Editing a minibinder against an anti-sigma factor antagonist

The target is the anti-sigma factor antagonist from Thermotogales.

Target sequence: MIGTSVKFEQIGSKLVCRINGDIDAYHSADVKKAIKDELEKTSAMTVILDMSQVPYVDSAGLGTMVALLKVARTLNKELVLASLRQNVKRVFEMTRLDKVFKITDTVEEV

Starting binder sequence: MEELEEEIYDEARVLVDPDREMRRLVRIFKKYDDEIDEEEIVSFFKAELDGEFYLGAIMSDGDLYYVLVEDEEDIEEIEEIAERFFELLERLQ

Backbone model:
Amino acid sequence: MIGTSVKFEQIGSKLVCRINGDIDAYHSADVKKAIKDELEKTSAMTVILDMSQVPYVDSAGLGTMVALLKVARTLNKELVLASLRQNVKRVFEMTRLDKVFKITDTVEEV
Amino acid sequence: MEELEEEIYDEARVLVDPDREMRRLVRIFKKYDDEIDEEEIVSFFKAELDGEFYLGAIMSDGDLYYVLVEDEEDIEEIEEIAERFFELLERLQ
């Protein structure tokens, strides 16, 4: 995948951020900025990161996820990670970040 | 200091946390901040910014804390842990 994109859809009191591509050292800054800017603008109190199209996350990508969690907490918003691919879910488990993030199987169940 | 804090988080690299490495990182972190609630630490990150080296702790409630690591031996130990994690992460994916 050449680049990573983020698209936003607000549904009622929820914001869905659809991430398409890797979240790694090369893309993390752009992903973080896009989502942070939207977190600061949205009236939504629940923000769902749809990660169904994220095939790979490295250490920098995990750092970005943690930074976004901090931003959301500062804004008193709930951040939910949805539809993690199995390899990505295992990375969260190995780093114990599954104990910090709210993770769901689907966007719809949030 | 919000701008500095933001820049540190931009440079954050999460570390793998097997039980042995957790104890080593807790020991280092407490050398620079002995008030942290070590039972609530879930994971760690490192960051390098403007020639400074930071060790961060990720808490069970999602809060983040970081310390400026000044001792070169501590920096070397953190980098050793990080290198092993990056190698493991490559094999996993």

All structures and outcomes here are computed predictions, and none has been tested by experiment.

1. The first round changes binder arginine 13 to methionine. Arg13 sits in a loop and rests against target Ser59 and Ala60. Computed binding is about the same, so the starting design remains the best so far. Met13 keeps the contact with Ser59 and loses Ala60, which suggests that the arginine's positive charge contributes little here.

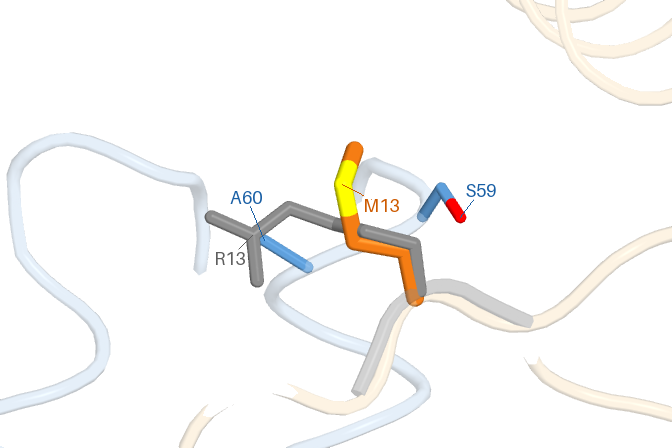
Binder arginine 13 to methionine beside target Ser59 and Ala60, with the old side chain gray, the new one orange and target residues blue. Here and below, any dashes link polar atoms that lie close in one sampled model; only those that persist from model to model count as bonds in the text.

2. This round changes binder valine 14 to asparagine and phenylalanine 85 to tyrosine. Loop residue Val14 hydrogen-bonds through its backbone to target Ser59 and nestles against Leu62, Thr95 and Leu97, while Phe85, in the binder's third helix, covers target Met94 and Thr95. The design is predicted to bind more weakly, and neither edit is kept. Asn14 gains a hydrogen bond to the backbone of target Gly63 but loses Thr95, Leu97 and the backbone pairing with Ser59. Tyr85 loses target Met94. Both edits bring polar groups to a largely nonpolar surface, so either could be responsible.

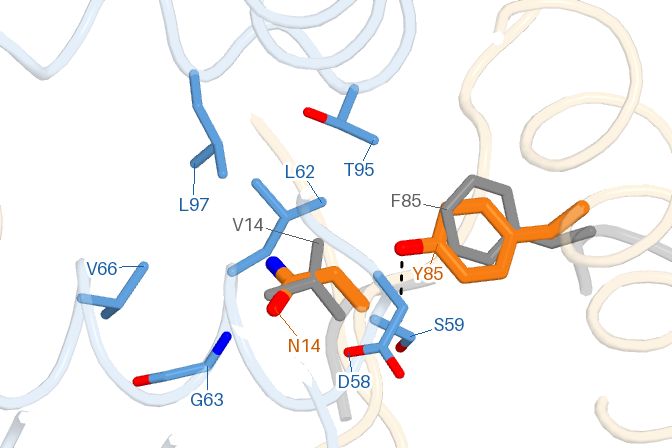
Binder valine 14 to asparagine and phenylalanine 85 to tyrosine, with target Ser59, Leu62, Gly63, Thr95 and Leu97.

3. The edit is glutamate 6 to aspartate in the binder's first helix, where Glu6 only grazes target Lys32 and Lys36. Predicted binding holds roughly steady, and the edit is not kept. The shorter Asp6 has no stable target contact. Elsewhere, target Arg96 trades its salt bridge with binder Asp19 for a hydrogen bond to the backbone of binder Val42. Position 6 probably has little to lose in this design.

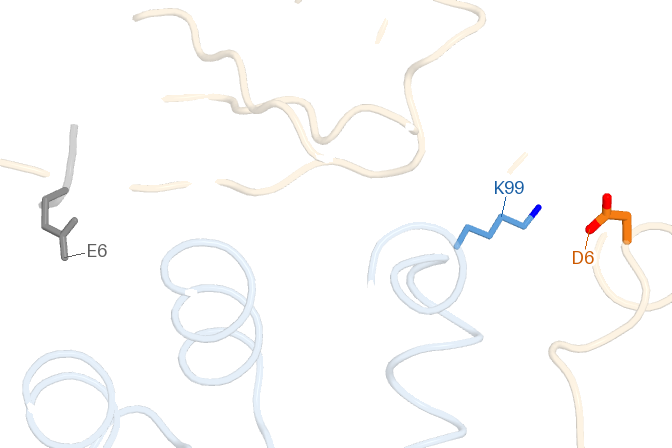
Binder glutamate 6 to aspartate, with the old binder laid onto the new pose and target Lys99 drawn.

4. Next comes valine 16 to glycine, in a binder loop where Val16 lightly brushes target Met94. Computed binding goes up, making this the best design so far. Gly16 has only faint contact with target Met94 and Thr95, so the contacts do not explain the gain. Glycine allows backbone angles that valine disfavors, which may help the loop settle.

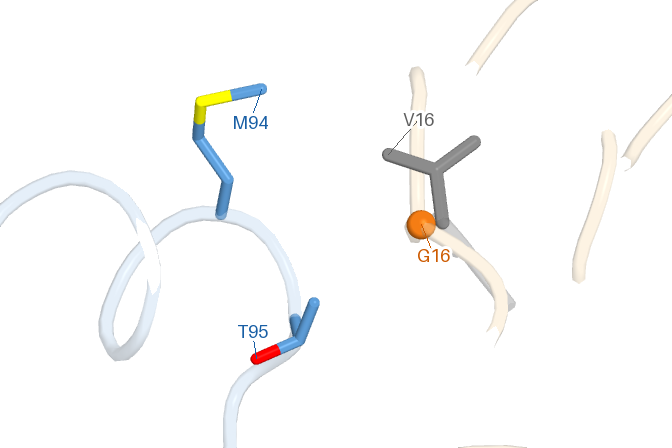
Binder valine 16 to glycine beside target Met94 and Thr95.

5. This round changes serine 43 to arginine in the binder's first strand. Ser43 hydrogen-bonds to the backbone of target Thr95. The design is predicted to bind far more weakly, and serine stays. Arg43 hydrogen-bonds to the backbone of target Met94 and Thr95, but its charge lies close to target Arg96, and binder Val14 loses touch with Thr95. Repulsion and added bulk probably outweigh the hydrogen bonding.

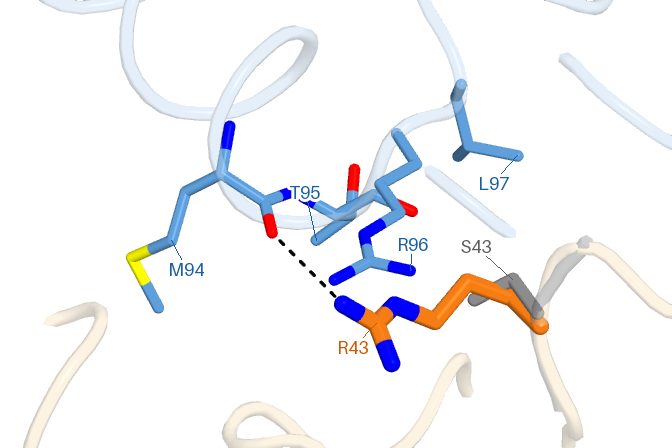
Binder serine 43 to arginine, with target Met94, Thr95, Arg96 and Leu97.

6. Two binder edits come together: aspartate 17 to alanine and valine 42 to alanine. Loop residue Asp17 skims target Met94, and Val42, in the first strand, leans on target Arg96 and Val100. The result is predicted to bind more tightly, and both edits carry forward. The Ala17 backbone hydrogen-bonds to target Arg96, while Ala42 makes only light contact. Binder Met22 gains contact with target Arg96, and binder Ile58 with target Val100. Smaller side chains may let this region seat more closely, though neither edit can be credited alone.

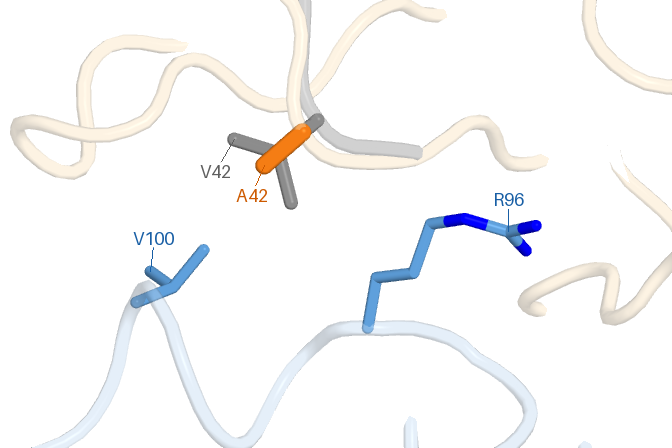
Binder valine 42 to alanine beside target Arg96 and Val100.

7. The edit is binder valine 14 to glutamine. Val14 bonds through its backbone to target Ser59 and fits against Leu62, Thr95 and Leu97. Computed binding goes down sharply, and the edit is dropped. Gln14 keeps the backbone pairing with target Ser59 but loses its other bond to that residue and the contact with Thr95. Binder Ile58 also loses target Leu97. Together with round 2, this suggests that the site suits a compact, nonpolar side chain better than an amide.

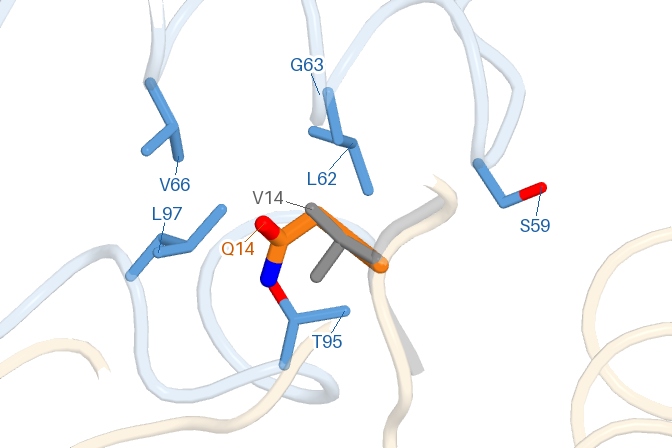
Binder valine 14 to glutamine, with target Ser59, Leu62, Thr95 and Leu97.

8. This round changes aspartate 10 to glutamate in the binder's first helix, where Asp10 forms a salt bridge with target Lys32. There is little change in predicted binding, so aspartate stays. Glu10 makes the same salt bridge, probably because the flexible lysine can meet an acid of either length.

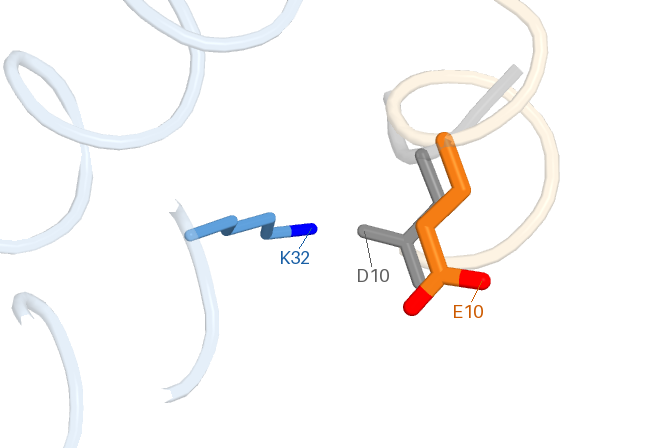
Binder aspartate 10 to glutamate beside target Lys32.

9. Binder phenylalanine 85 to tyrosine is now tried alone. Phe85 lies across target Met94 and Thr95. The design is predicted to bind more weakly than the best so far and is set aside. Tyr85 keeps Met94 but loses Thr95, and nearby binder Leu89 exchanges target Asp58 for Thr95. Here, as in round 2, tyrosine covers only part of the patch, so its hydroxyl probably disturbs how the ring sits.

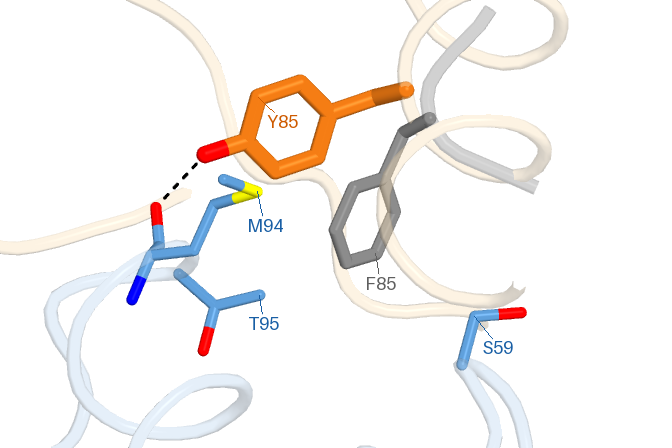
Binder phenylalanine 85 to tyrosine, with target Ser59, Met94 and Thr95.

10. The edit is binder aspartate 10 to glutamine, at the position that forms a salt bridge with target Lys32. Computed binding is essentially unchanged, and the edit is not kept. Neutral Gln10 still touches Lys32 but cannot pair with its charge. The salt bridge seems to be worth little, as is common when water competes for the charges.

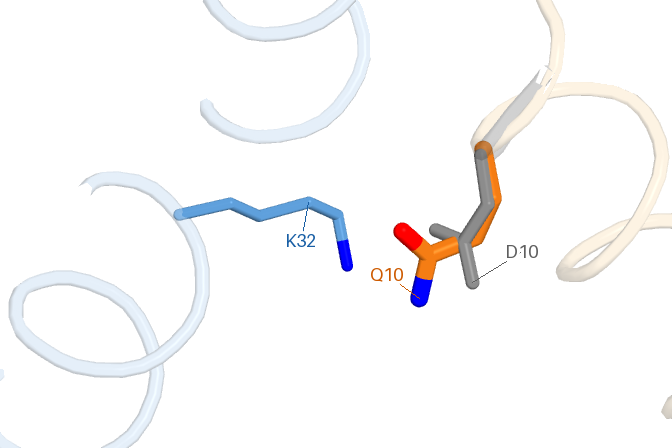
Binder aspartate 10 to glutamine beside target Lys32.

11. This round changes binder alanine 17 to glutamine and phenylalanine 85 to histidine. The Ala17 backbone bonds to target Arg96, and Phe85 covers target Met94 and Thr95. Computed binding goes down, and both edits are dropped. Gln17 loses the hydrogen bond, and His85 has no lasting contact with the target. A smaller, more polar ring probably suits this patch poorly, but the lost bond could matter too.

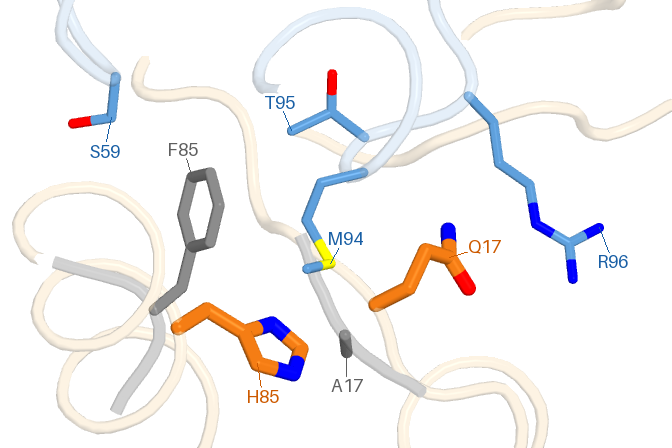
Binder alanine 17 to glutamine and phenylalanine 85 to histidine, with target Ser59, Met94, Thr95 and Arg96.

12. The binder edits are aspartate 19 to tryptophan and isoleucine 58 to lysine. Asp19, in the second helix, forms a salt bridge with target Arg96. Ile58, in the second strand, sits against target Val66, Leu97 and Val100. The design is predicted to bind much more weakly and is discarded. Trp19 hardly reaches Arg96. Lys58 loses Leu97 and comes close to target Arg73, whose salt bridge with binder Asp63 disappears. A positive charge on a hydrophobic patch near an arginine is a likely cost, though the two edits cannot be separated.

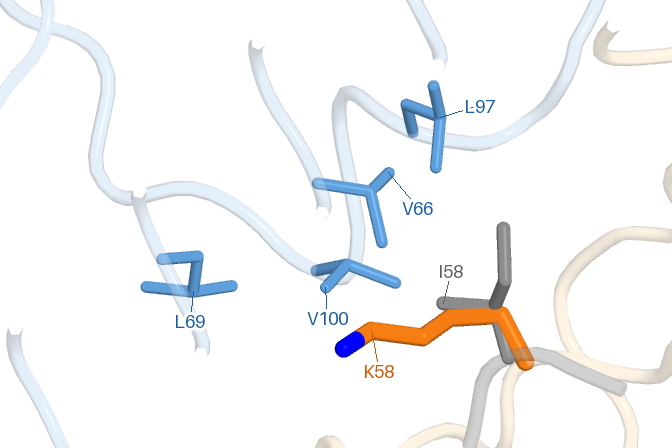
Binder isoleucine 58 to lysine, with target Val66, Leu69, Leu97 and Val100.

13. Next is binder arginine 13 to glutamate, in the loop where Arg13 touches target Ser59 and Ala60. The design is predicted to bind more tightly and becomes the best so far. Glu13 touches the same residues. Binder Phe85 gains contact with target Leu62 and binder Gln93 with target Asn87, while binder Phe86 leaves Ser59. Methionine made little difference in round 1, so the negative charge may matter more than the removal of arginine, but no new salt bridge accounts for it.

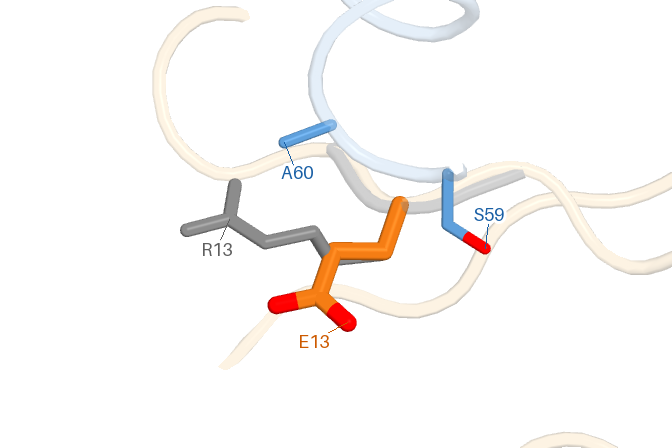
Binder arginine 13 to glutamate beside target Ser59 and Ala60.

14. This round changes binder alanine 42 to glutamine and isoleucine 58 to phenylalanine. Ala42 grazes target Thr95, Arg96 and Val100, and Ile58 rests on target Val66, Leu97 and Val100. Computed binding goes down steeply, and neither edit is kept. Gln42 settles against Val100, but Phe58 retains only Val66. Binder Asp61 and Asp63 lose their bonds to target Arg73. The larger side chains may push the binder's sheet out of place.

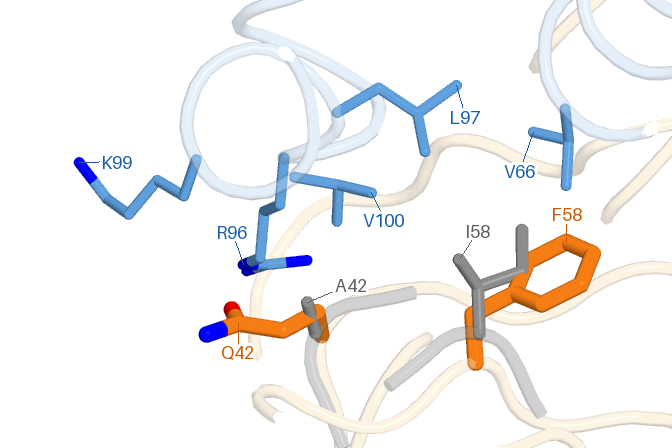
Binder isoleucine 58 to phenylalanine and alanine 42 to glutamine, with target Val66, Arg96, Leu97 and Val100.

15. The binder edits are glutamate 6 to leucine and isoleucine 58 to lysine. In the best design so far, Glu6 forms a salt bridge with target Lys36, and Ile58 contacts target Val66, Leu97 and Val100. The result is predicted to bind far more weakly, so both are dropped. Leu6 makes no stable contact, while Lys58 keeps only Val66 and again approaches target Arg73. Binder Ala17, Ser43 and Asp63 lose their polar links to the target. Lys58 is shared with round 12 and is the likelier cause, although neither round isolates it.

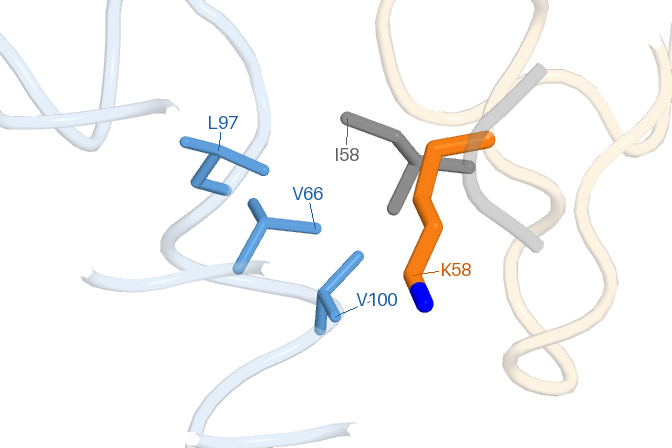
Binder isoleucine 58 to lysine, with target Val66, Leu97 and Val100.

16. Binder isoleucine 58 to phenylalanine is tried by itself, replacing the side chain that spans target Val66, Leu97 and Val100. Computed binding goes down by a large margin, and isoleucine stays. Phe58 touches only Val66, binder Val14 loses target Leu97, and binder Asp63 loses its salt bridge with target Arg73. This edit alone could account for round 14. Being hydrophobic is apparently not enough, and the broad, rigid ring probably fits poorly where a branched chain sits well.

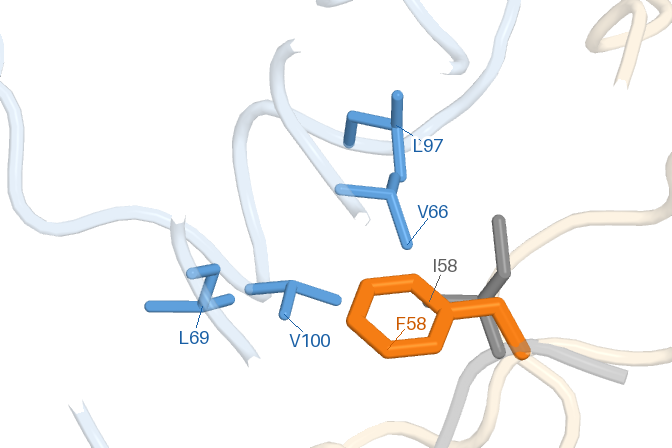
Binder isoleucine 58 to phenylalanine, with target Val66, Leu69, Leu97 and Val100.

17. The edit is alanine 12 to phenylalanine, in a binder loop where Ala12 brushes target Ser59, Ala60 and Gly63. The design is predicted to bind more weakly and is not kept. Phe12 lies against Gly63, but binder Glu13 loses target Ala60 and binder Leu64 loses target Lys70. The ring may act as a wedge against the target helix.

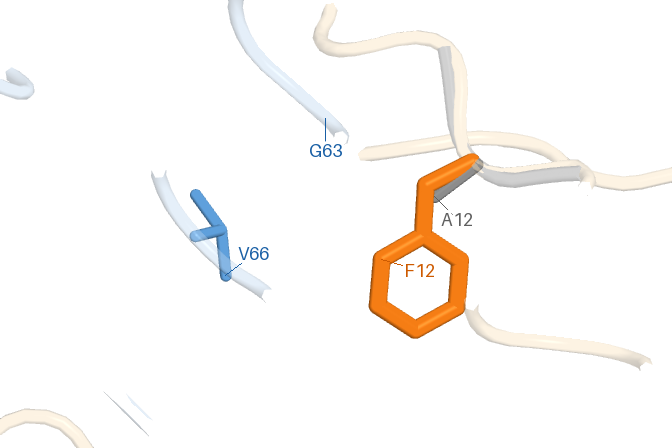
Binder alanine 12 to phenylalanine beside target Gly63 and Val66.

18. This round changes binder aspartate 10 to lysine and leucine 64 to phenylalanine. Asp10 pairs with target Lys32, and Leu64, in the third strand, touches target Val66 and Lys70. Computed binding goes down, and both edits are dropped. Lys10 scarcely contacts Lys32, Phe64 loses Val66, and binder Phe85 loses target Leu62. Charge repulsion, a poorer fit for the ring, or both could explain the result.

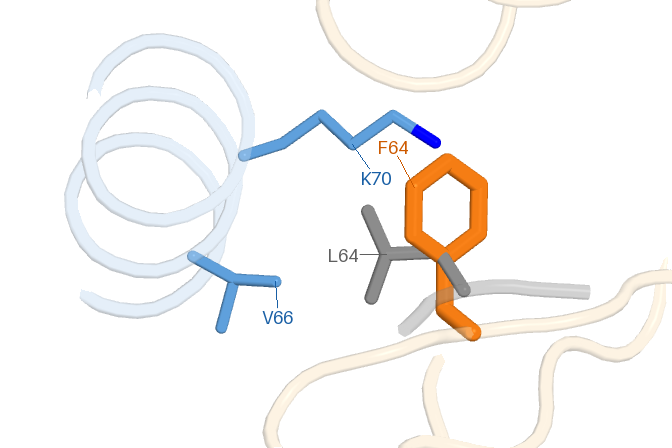
Binder leucine 64 to phenylalanine beside target Val66 and Lys70.

The best design overall comes from round 13 and is predicted to bind far more tightly than the start, with a confidently modelled interface. It carries arginine 13 to glutamate, valine 16 to glycine, aspartate 17 to alanine and valine 42 to alanine.

Final binder sequence: MEELEEEIYDEAEVLGAPDREMRRLVRIFKKYDDEIDEEEIASFFKAELDGEFYLGAIMSDGDLYYVLVEDEEDIEEIEEIAERFFELLERLQ

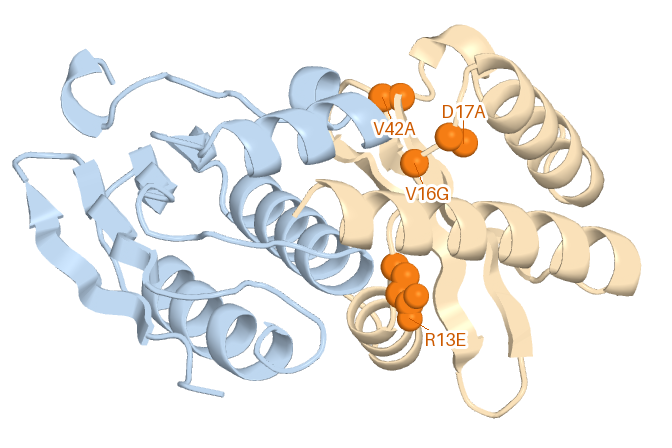
The whole final complex, with the target pale blue, the binder pale orange and side chains that differ from the start as orange spheres.

The predictions favor a binder that closely fits the largely nonpolar surface formed by target Leu62, Val66, Met94, Thr95, Leu97 and Val100. On the binder, that means compact, branched side chains at Val14 and Ile58 and a plain aromatic ring at Phe85, with Leu64 and the leucines of the third helix extending the contact. Hydrogen bonds border this core: the binder backbone meets target Ser59 at position 14 and target Arg96 at position 17, and the binder's small Ser43 reaches the backbone of target Thr95.

The predicted gains come from around the core, with glutamate at binder position 13, glycine at 16 and alanines at 17 and 42, the last two tested only as a pair. Binder acids face target Lys32, Lys36, Arg73 and Arg96, although the salt bridge from position 10 appears dispensable. The predictions argue against amides at binder position 14, tyrosine at 85, phenylalanine at 12 or 58, and arginine at 43 beside target Arg96. Lysine at 58 and histidine at 85 also look unfavorable, though each appears only alongside another edit.